Engineer: An aspartate sits on a helix of our target, on a face it shares with arginines and small hydrophobic side chains. The target is a hemerythrin domain-containing protein from Phyllobacteriaceae, possibly just one domain of it.

Its sequence is: MRRAHEVKRDLCSALEQIADALPDGVDRMRCLRLANVLAPALRDIHVCEEMKVFPAYVVASGEERDSQTLRRLRAEHVEDQCFADEVTEVLMAIGHGDHIRNAEATGFMLRGLFETMRRHMAFESEHLLPRIEAWHG

The starting antibody Fv is: VH: QVQLQHSGGGLEQPGGSLRISCAASGFTFDIYGMSWVRQAPGKGLQWVSTIRLLSERTHYADSVRGRFTVSRDTSKNMVYLQMNSLRVEDTALYYCVKDHRSDFFWGQGTLVTVSS VL: DIQMTQSPATLSVSPGETVTLSCRASQSVGDLLAWYRHKAGQAPMILVSGAGTLASGAPARFSGSGYGTEFTLTITSLQSEDFAVYYCLQYNMDIGTFGQGTKVEVK

Modelled complex:
Amino acid sequence: MRRAHEVKRDLCSALEQIADALPDGVDRMRCLRLANVLAPALRDIHVCEEMKVFPAYVVASGEERDSQTLRRLRAEHVEDQCFADEVTEVLMAIGHGDHIRNAEATGFMLRGLFETMRRHMAFESEHLLPRIEAWHG
Amino acid sequence: QVQLQHSGGGLEQPGGSLRISCAASGFTFDIYGMSWVRQAPGKGLQWVSTIRLLSERTHYADSVRGRFTVSRDTSKNMVYLQMNSLRVEDTALYYCVKDHRSDFFWGQGTLVTVSS
Amino acid sequence: DIQMTQSPATLSVSPGETVTLSCRASQSVGDLLAWYRHKAGQAPMILVSGAGTLASGAPARFSGSGYGTEFTLTITSLQSEDFAVYYCLQYNMDIGTFGQGTKVEVK
């Protein structure tokens, strides 16, 4: 669903803005705000995709509910949610004023999450959504 | 509960400027979008502009692009619409609209009148 | 921009009837379509989002369907508060587009 991708793009942009500002330009209040919403928003998006988009793909494609494609995507959702939990801890620490021991490693961590989220969205846009839209069209 | 309180509005001449505001309460202000929607007298609804609250990306209808600017003040939970180079056709009741998980919450609206 | 066309422009009906309103988009909007009821002097009320998802607080008598370019709103057992103007809204772009509205009035 394109609305879910809009929210994911917002999350990715916010993560990227923080990563780009490390270490001296970081907005600590923005880190706290993102830390509070990142994991819950990502979980809500993944629930919506699994409840709406994946069944529509099953109908449109004729694949099984437990197809290799959908198992991969569900596993990526779990991995990204776990990764978001780790990022949340880092963002909370930065937001509460903790010293950033290794800005390069922290930046790689943040970029790892948003690049993984972007690749996941790209796969859904290239492989799931066209099948769903062609079936409806 | 999300509450949207309008302020600003009033009468301006063509070519003038006006800023209208929307104060939001309810903690989910920082994600999803805020939009301005207007209704001219005797006309239907027209979507004017949107700001994505987390990323602060902005979007405008063609009829207002270059003249109107949507912005936010995070410290006050405020969204603004700066309207420059006003035209008579900008006369309308302006609503702010909060998007939350595809539920849309509407303010009461504020009237902007542009006439000479 | 995507043009949204509603039909009919006006519908004269009696309370208790079942009515169907139509909305057509000039290009595909997927399922990103909402329906609003707008009574004079009030803010518009969302009835349906995602083409077919009943909005929180909307009466169960409303149902929507459609995908892509063609959408319908059905009102079963029309009530007195349902005599109003109805708008469809596409929100598949970064900015939405409303249809011109359908006025539902008492016969």

Analyst: All structures and outcomes here are model predictions, not experimental results. Numbering is sequential along each chain; antibody residues carry VH or VL, and unlabelled residues are the target's. That aspartate is Asp10, and CDR-H2 meets it through VH Arg52, Leu54, Ser55 and Arg57. Each variant is compared with its parent, the best design so far.

Engineer: What happens with VL L32G and N92D?

Analyst: Predicted binding is improved, and this variant becomes the parent. In CDR-L1, VL Gly32 gives up the leucine's packing against Arg3. In CDR-L3, VL Asn92 only grazes Arg2, whereas the aspartate packs against it and forms a salt bridge. An acid plausibly suits this positive patch, though the substitutions aren't separated.

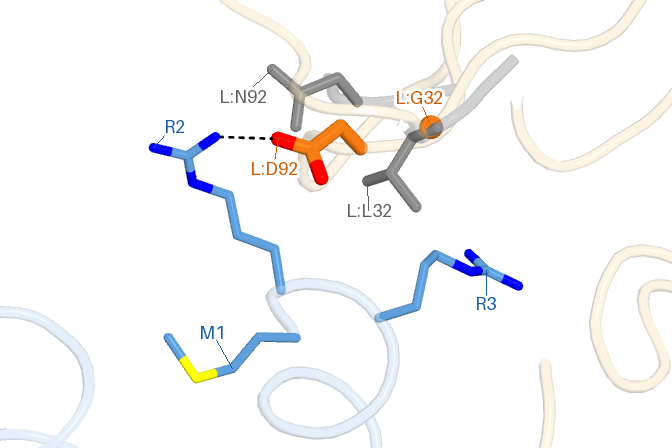
VL N92D and L32G beside Met1, Arg2 and Arg3, with old side chains gray, new ones orange and target residues blue. Dashes in these pictures mark polar contacts in a single prediction; some don't hold up in repeat predictions, and the text doesn't count them.

Engineer: And VH F29S with D99R?

Analyst: The pair is superior by the score and carries forward. VH Ser29 loses the phenylalanine's contact with Val37, and in CDR-H3, VH Arg99 replaces a salt bridge to Arg3 with like charges close together. Those changes don't explain the gain. Shifts in CDR-H2 may contribute: VH Leu54 gains a backbone hydrogen bond to Arg30, and VH Arg57 pairs with Glu6 in place of VH Arg52.

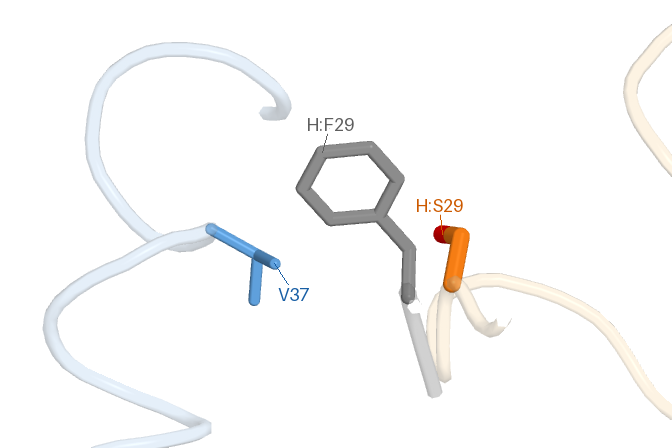
VH F29S beside Val37.

Engineer: What about VH L53E, in CDR-H2?

Analyst: It is predicted to bind worse, so the parent stays. The leucine has no consistent contact, and the glutamate merely brushes Asp10, another acid. VH Asp30 also loses its salt bridge to Arg33, and VH Tyr32 comes off Val7. The new charge seems to unsettle its neighbours without finding a partner.

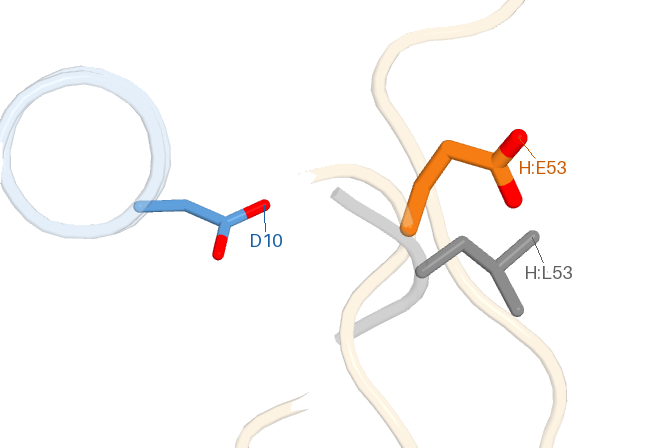
VH L53E beside Asp10.

Engineer: Suppose we combine VH D30V and S55G with VL G30Y and Y91W.

Analyst: Predicted binding is sharply reduced, and the model cannot place the antibody reliably. The substitutions remove VH Asp30's salt bridge to Arg33 and the VH Ser55 hydroxyl at Asp10. They also add bulk near Arg2 and Glu133, and where VL Tyr91 rests against Arg3. Any of these could be responsible.

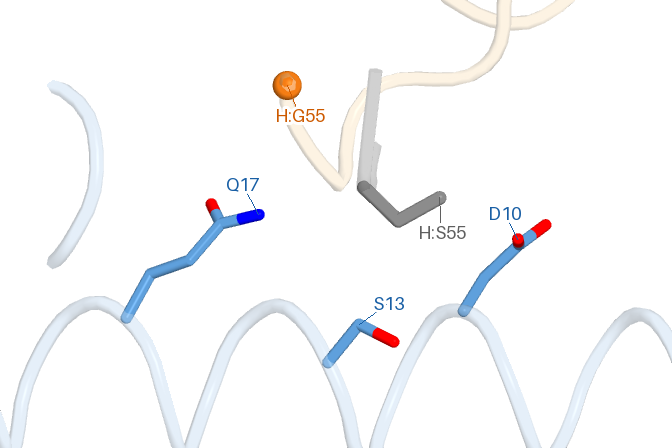
VH S55G, overlaid on the parent's pose, with Asp10, Ser13 and Gln17.

Engineer: How do VH L54M, S55L and R99K fare with VL D94P?

Analyst: They are inferior by the score. VH Met54 keeps the leucine's contacts with Leu34 and Val37 but loses Asp10, Leu11 and Arg30. VH Leu55 touches Ala14, giving up the serine's hydrogen bonds to Asp10 and Gln17. VH Lys99 and VL Pro94 make no lasting contact, so like-charge encounters with Arg3 and Glu6 disappear. A looser hold around Asp10 may outweigh that relief.

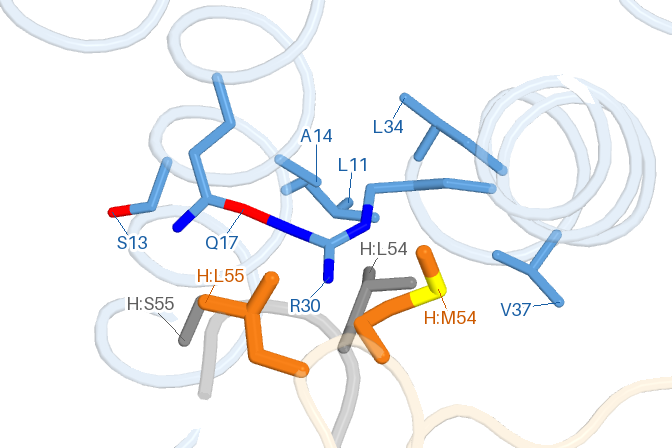
VH L54M and S55L among Leu11, Ala14, Gln17, Leu34 and Val37.

Engineer: What of VH S55R with VL G32D?

Analyst: By the model it is far less likely to bind, and no dependable pose emerges. The charges look complementary, since VH Ser55 bonds to Asp10 and VL Gly32 lies near Arg3. But both replacements are larger, and there may be too little room at one site or both.

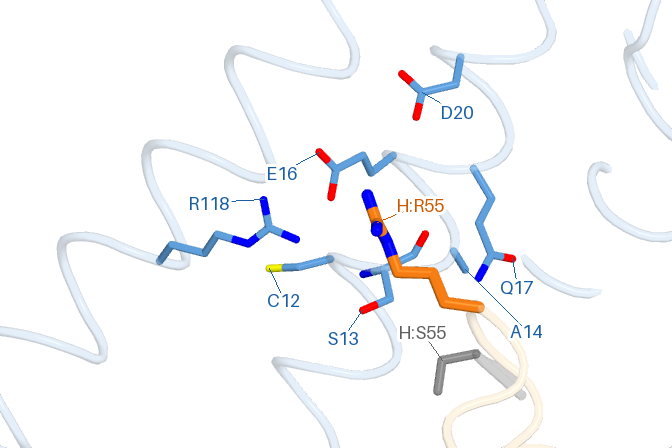
VH S55R, overlaid on the parent's pose, near Ser13, Ala14, Glu16 and Gln17.

Engineer: And VH L53M with VL D92N?

Analyst: Predicted binding is reduced. VL Asn92 still lies against Arg2, but the aspartate's salt bridges to Arg2 and Arg3 are gone, which fits a preference for an acid there. VH Met53 only skims Asp10, and VH Asp30 parts from Arg33, so the methionine may share the blame.

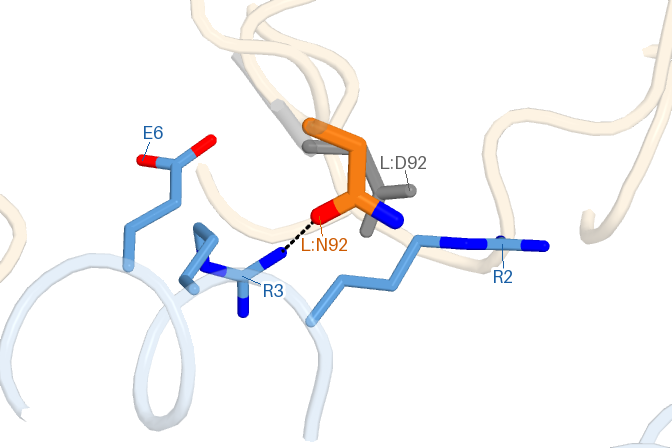
VL D92N beside Arg2, Arg3 and Glu6.

Engineer: What does VH D30W do alone?

Analyst: Predicted binding is essentially unchanged, and the parent stays. This CDR-H1 position trades its salt bridge with Arg33 for packing against the same residue. An aromatic ring can lie favorably along an arginine, which may compensate, so that salt bridge appears replaceable.

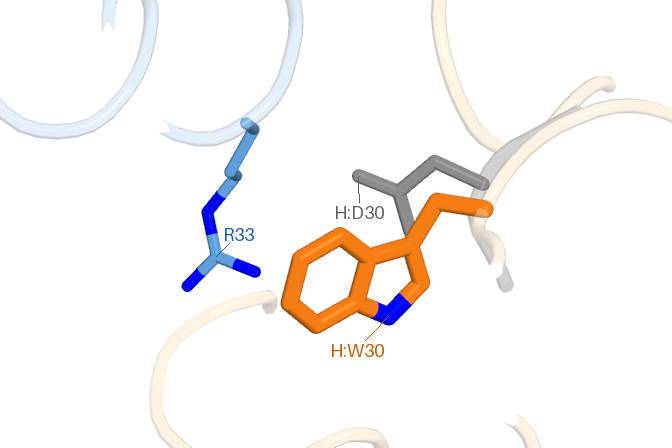
VH D30W beside Arg33.

Engineer: Take VH R52M, R57F and R101S together with VL D31S.

Analyst: That variant is far inferior by the score, with no trustworthy pose. In the parent, VH Arg52 pairs with Asp10, VH Arg57 with Glu6 and Asp10, VH Arg101 with Asp44, and VL Asp31 with Arg3. Every replacement is neutral, suggesting that these charge pairs matter collectively, without showing which matters most.

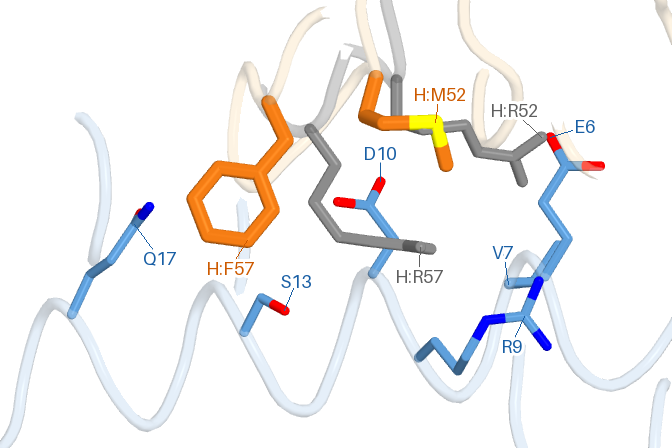
VH R52M and R57F near Glu6, Arg9, Asp10 and Ser13.

Engineer: What about VH L54D with VL Y91D, D92Q and D94Y?

Analyst: It is predicted to bind much worse, and its placement is uncertain. VH Leu54 nestles against Asp10, Leu11, Leu34 and Val37, so an aspartate would face hydrophobic groups and a like charge. CDR-L3 also loses the tyrosine on Arg3 and the acid pairing with Arg2 and Arg3, while gaining a ring near Glu6. Either loop could account for the drop.

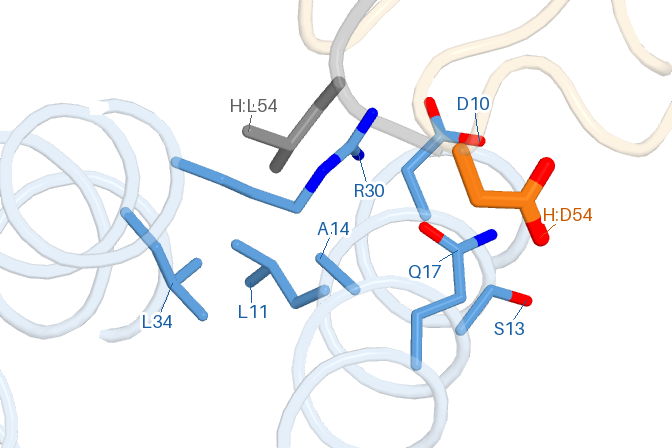
VH L54D, overlaid on the parent's pose, among Asp10, Leu11, Ala14 and Leu34.

Engineer: And VH I31L, E56G, R57K and S102D?

Analyst: This set is more likely to bind, by the model, and becomes the parent. VH Asp102 forms a salt bridge with Arg3, where the serine had no stable contact. VH Leu31 keeps Val37 and Ala41 but leaves Val7, and VH Gly56 gives up a salt bridge to Arg30. VH Lys57 hydrogen bonds to Ser13 instead of pairing with Glu6 and Asp10, while VH Arg52 and Arg99 take up Glu6. The rearranged charge pairs may explain the gain, but no substitution earns it alone.

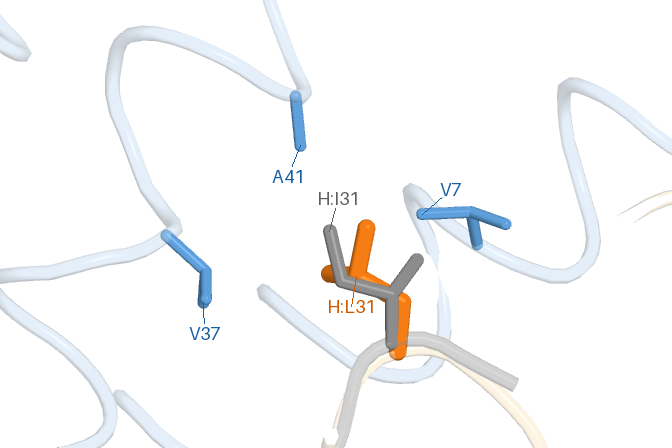
VH I31L with Val7, Val37 and Ala41.

Engineer: How does VH R99F do with VL D31Q?

Analyst: Predicted binding is greatly reduced, leaving no reliable pose to inspect. Phenylalanine cannot replace VH Arg99's salt bridge to Glu6, nor glutamine that of VL Asp31 to Arg3. Those losses probably outweigh removing a positive charge from beside Arg3.

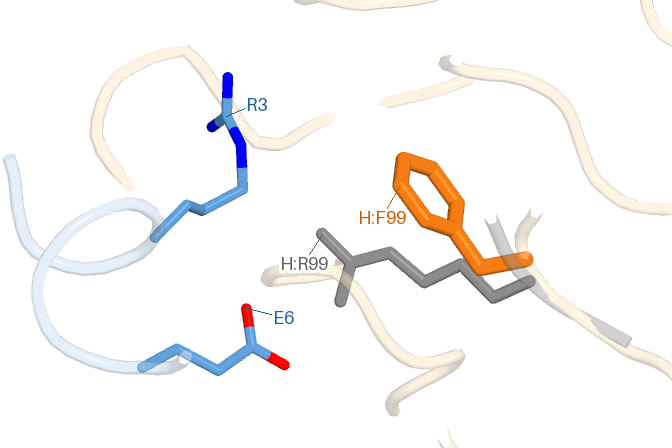
VH R99F, overlaid on the parent's pose, near Arg3 and Glu6.

Engineer: And VL V29W with D31E?

Analyst: The pair is markedly inferior by the score. VL Glu31 preserves the salt bridge to Arg3 and adds packing, while VL Trp29 loses the valine's faint contact with Arg2. Elsewhere, the links from VH Arg99 to Glu6, VH Lys57 to Ser13 and VL Tyr67 to Glu133 break. Extra bulk in CDR-L1 may shift the antibody, so keeping the charge doesn't appear sufficient.

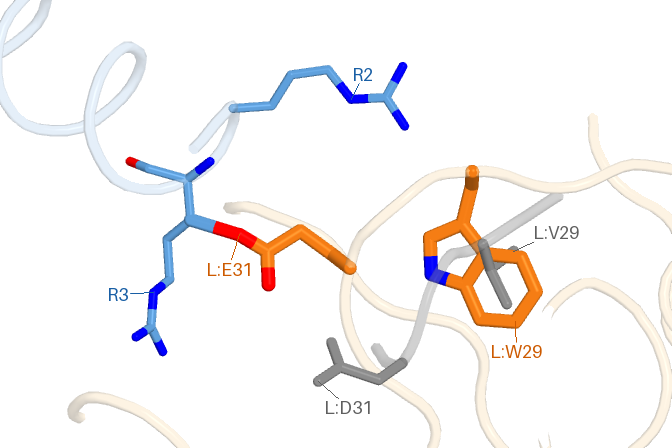
VL D31E and V29W beside Arg2 and Arg3, with the parent overlaid on the variant's pose.

Engineer: What follows from VH R99A with VL G30R?

Analyst: It is predicted to bind far worse. VH Ala99 loses the salt bridge to Glu6 and contacts nothing consistently. VL Arg30 reaches beyond the glycine to pair with Glu133, but also presses against the like-charged Arg2. VH Leu54 slips from Val37 and Arg30 too. The new salt bridge apparently cannot cover these costs.

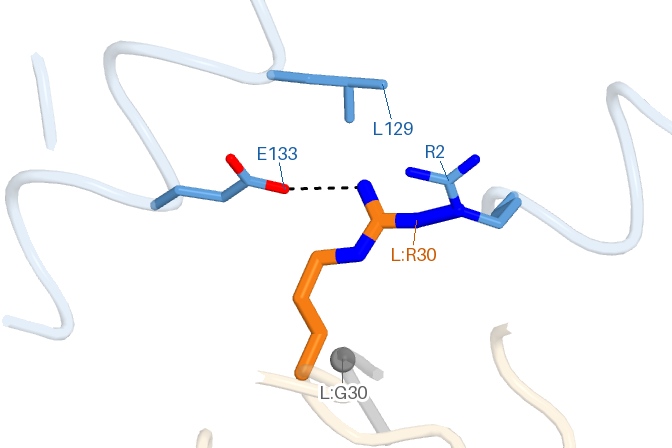
VL G30R with Arg2, Leu129 and Glu133.

Engineer: What about VL D31W alone?

Analyst: By the model it is much less likely to bind, with no convincing pose. This isolates the position: an acid paired with Arg3 becomes a large neutral ring. Lost charge, crowding or both could be the cause. The trade that is tolerated beside Arg33 isn't tolerated here.

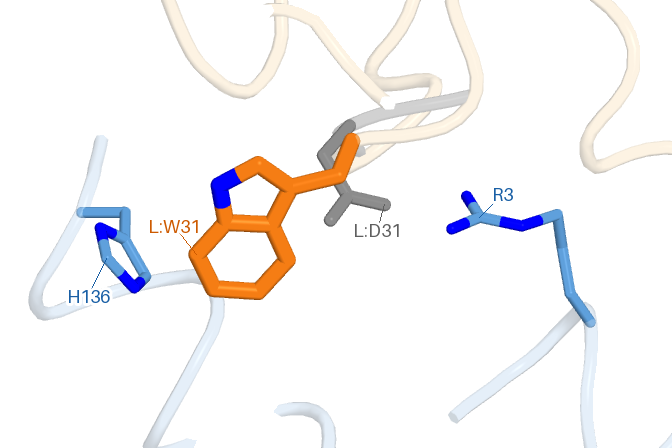
VL D31W, overlaid on the parent's pose, near Arg3 and His136.

Engineer: And VH D30G with L54S?

Analyst: Predicted binding is steeply reduced, and the pose is again unresolved. Glycine offers Arg33 neither charge nor side-chain packing, and serine is too small and polar to replace the leucine against Leu11, Leu34 and Val37. Every variant replacing VH Leu54 ranks lower, although none changes it alone.

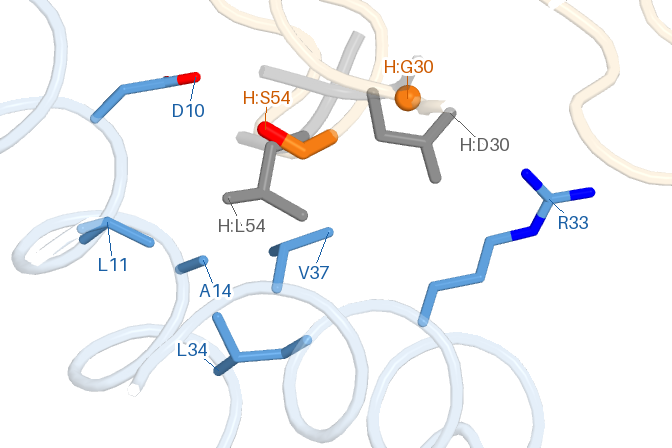
VH L54S and D30G, overlaid on the parent's pose, with Leu11, Arg33, Leu34 and Val37.

Engineer: What does VH L53E do in the present parent?

Analyst: Here it is superior by the score and is kept. Where the leucine has no regular contact, the glutamate now forms a salt bridge with Arg33, taking over from VH Asp30. VH Leu31 gains Val7, and VH Leu54 trades Val37 for packing and a backbone hydrogen bond at Asp10. The earlier parent lacks VH I31L, E56G, R57K and S102D, so that set apparently lets the glutamate find a partner, perhaps by loosening CDR-H2 or removing a neighbouring acid.

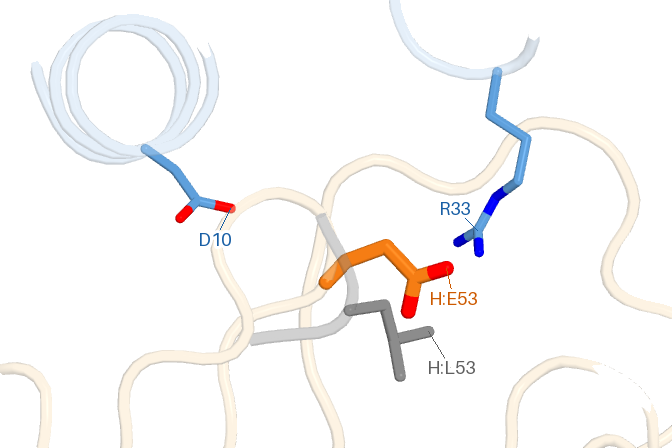
VH L53E with Asp10 and Arg33.

Engineer: Which design is best overall?

Analyst: That one, which is predicted to bind far better than the start and has a confidently modelled interface. It carries VH F29S, I31L, L53E, E56G, R57K, D99R and S102D, with VL L32G and N92D.

Its sequence is: VH: QVQLQHSGGGLEQPGGSLRISCAASGFTSDLYGMSWVRQAPGKGLQWVSTIRELSGKTHYADSVRGRFTVSRDTSKNMVYLQMNSLRVEDTALYYCVKRHRDDFFWGQGTLVTVSS VL: DIQMTQSPATLSVSPGETVTLSCRASQSVGDGLAWYRHKAGQAPMILVSGAGTLASGAPARFSGSGYGTEFTLTITSLQSEDFAVYYCLQYDMDIGTFGQGTKVEVK

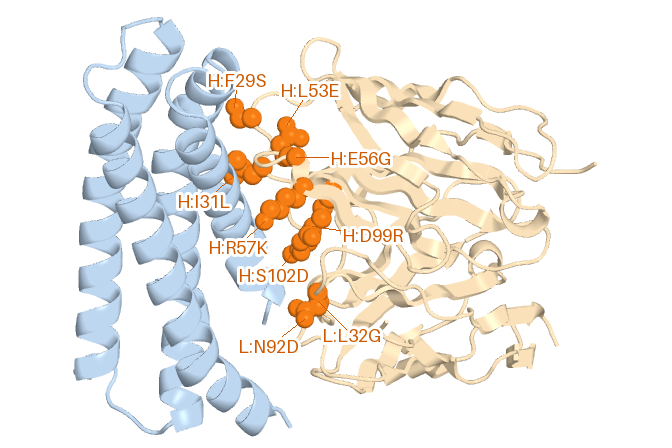
The whole final complex, with the target pale blue, the antibody pale orange and side chains that differ from the start as orange spheres.

Engineer: So what does this target want from a binder?

Analyst: The predictions favor charges matched patch by patch. Acids at VL 31, VL 92 and VH 102 meet Arg2 and Arg3, while arginines at VH 52 and 99 serve Glu6, the former also reaching Asp10. Glutamate at VH 53 suits Arg33, provided the surrounding residues let it pair.

They also favor leucine at VH 54 against Asp10 and Leu11, a small hydrogen-bonding serine at VH 55, and an aliphatic side chain at VH 31 against Val7, Val37 and Ala41. Tyrosines add packing, VL Tyr91 on Arg3 and framework VL Tyr67 on Glu133 and His136.

They disfavor added bulk in CDR-L1, polar replacements for VH Leu54, large ones for VH Ser55, and stripping several charge pairs at once. Most of that evidence comes from combined substitutions, so it supports the overall pattern more firmly than any single position.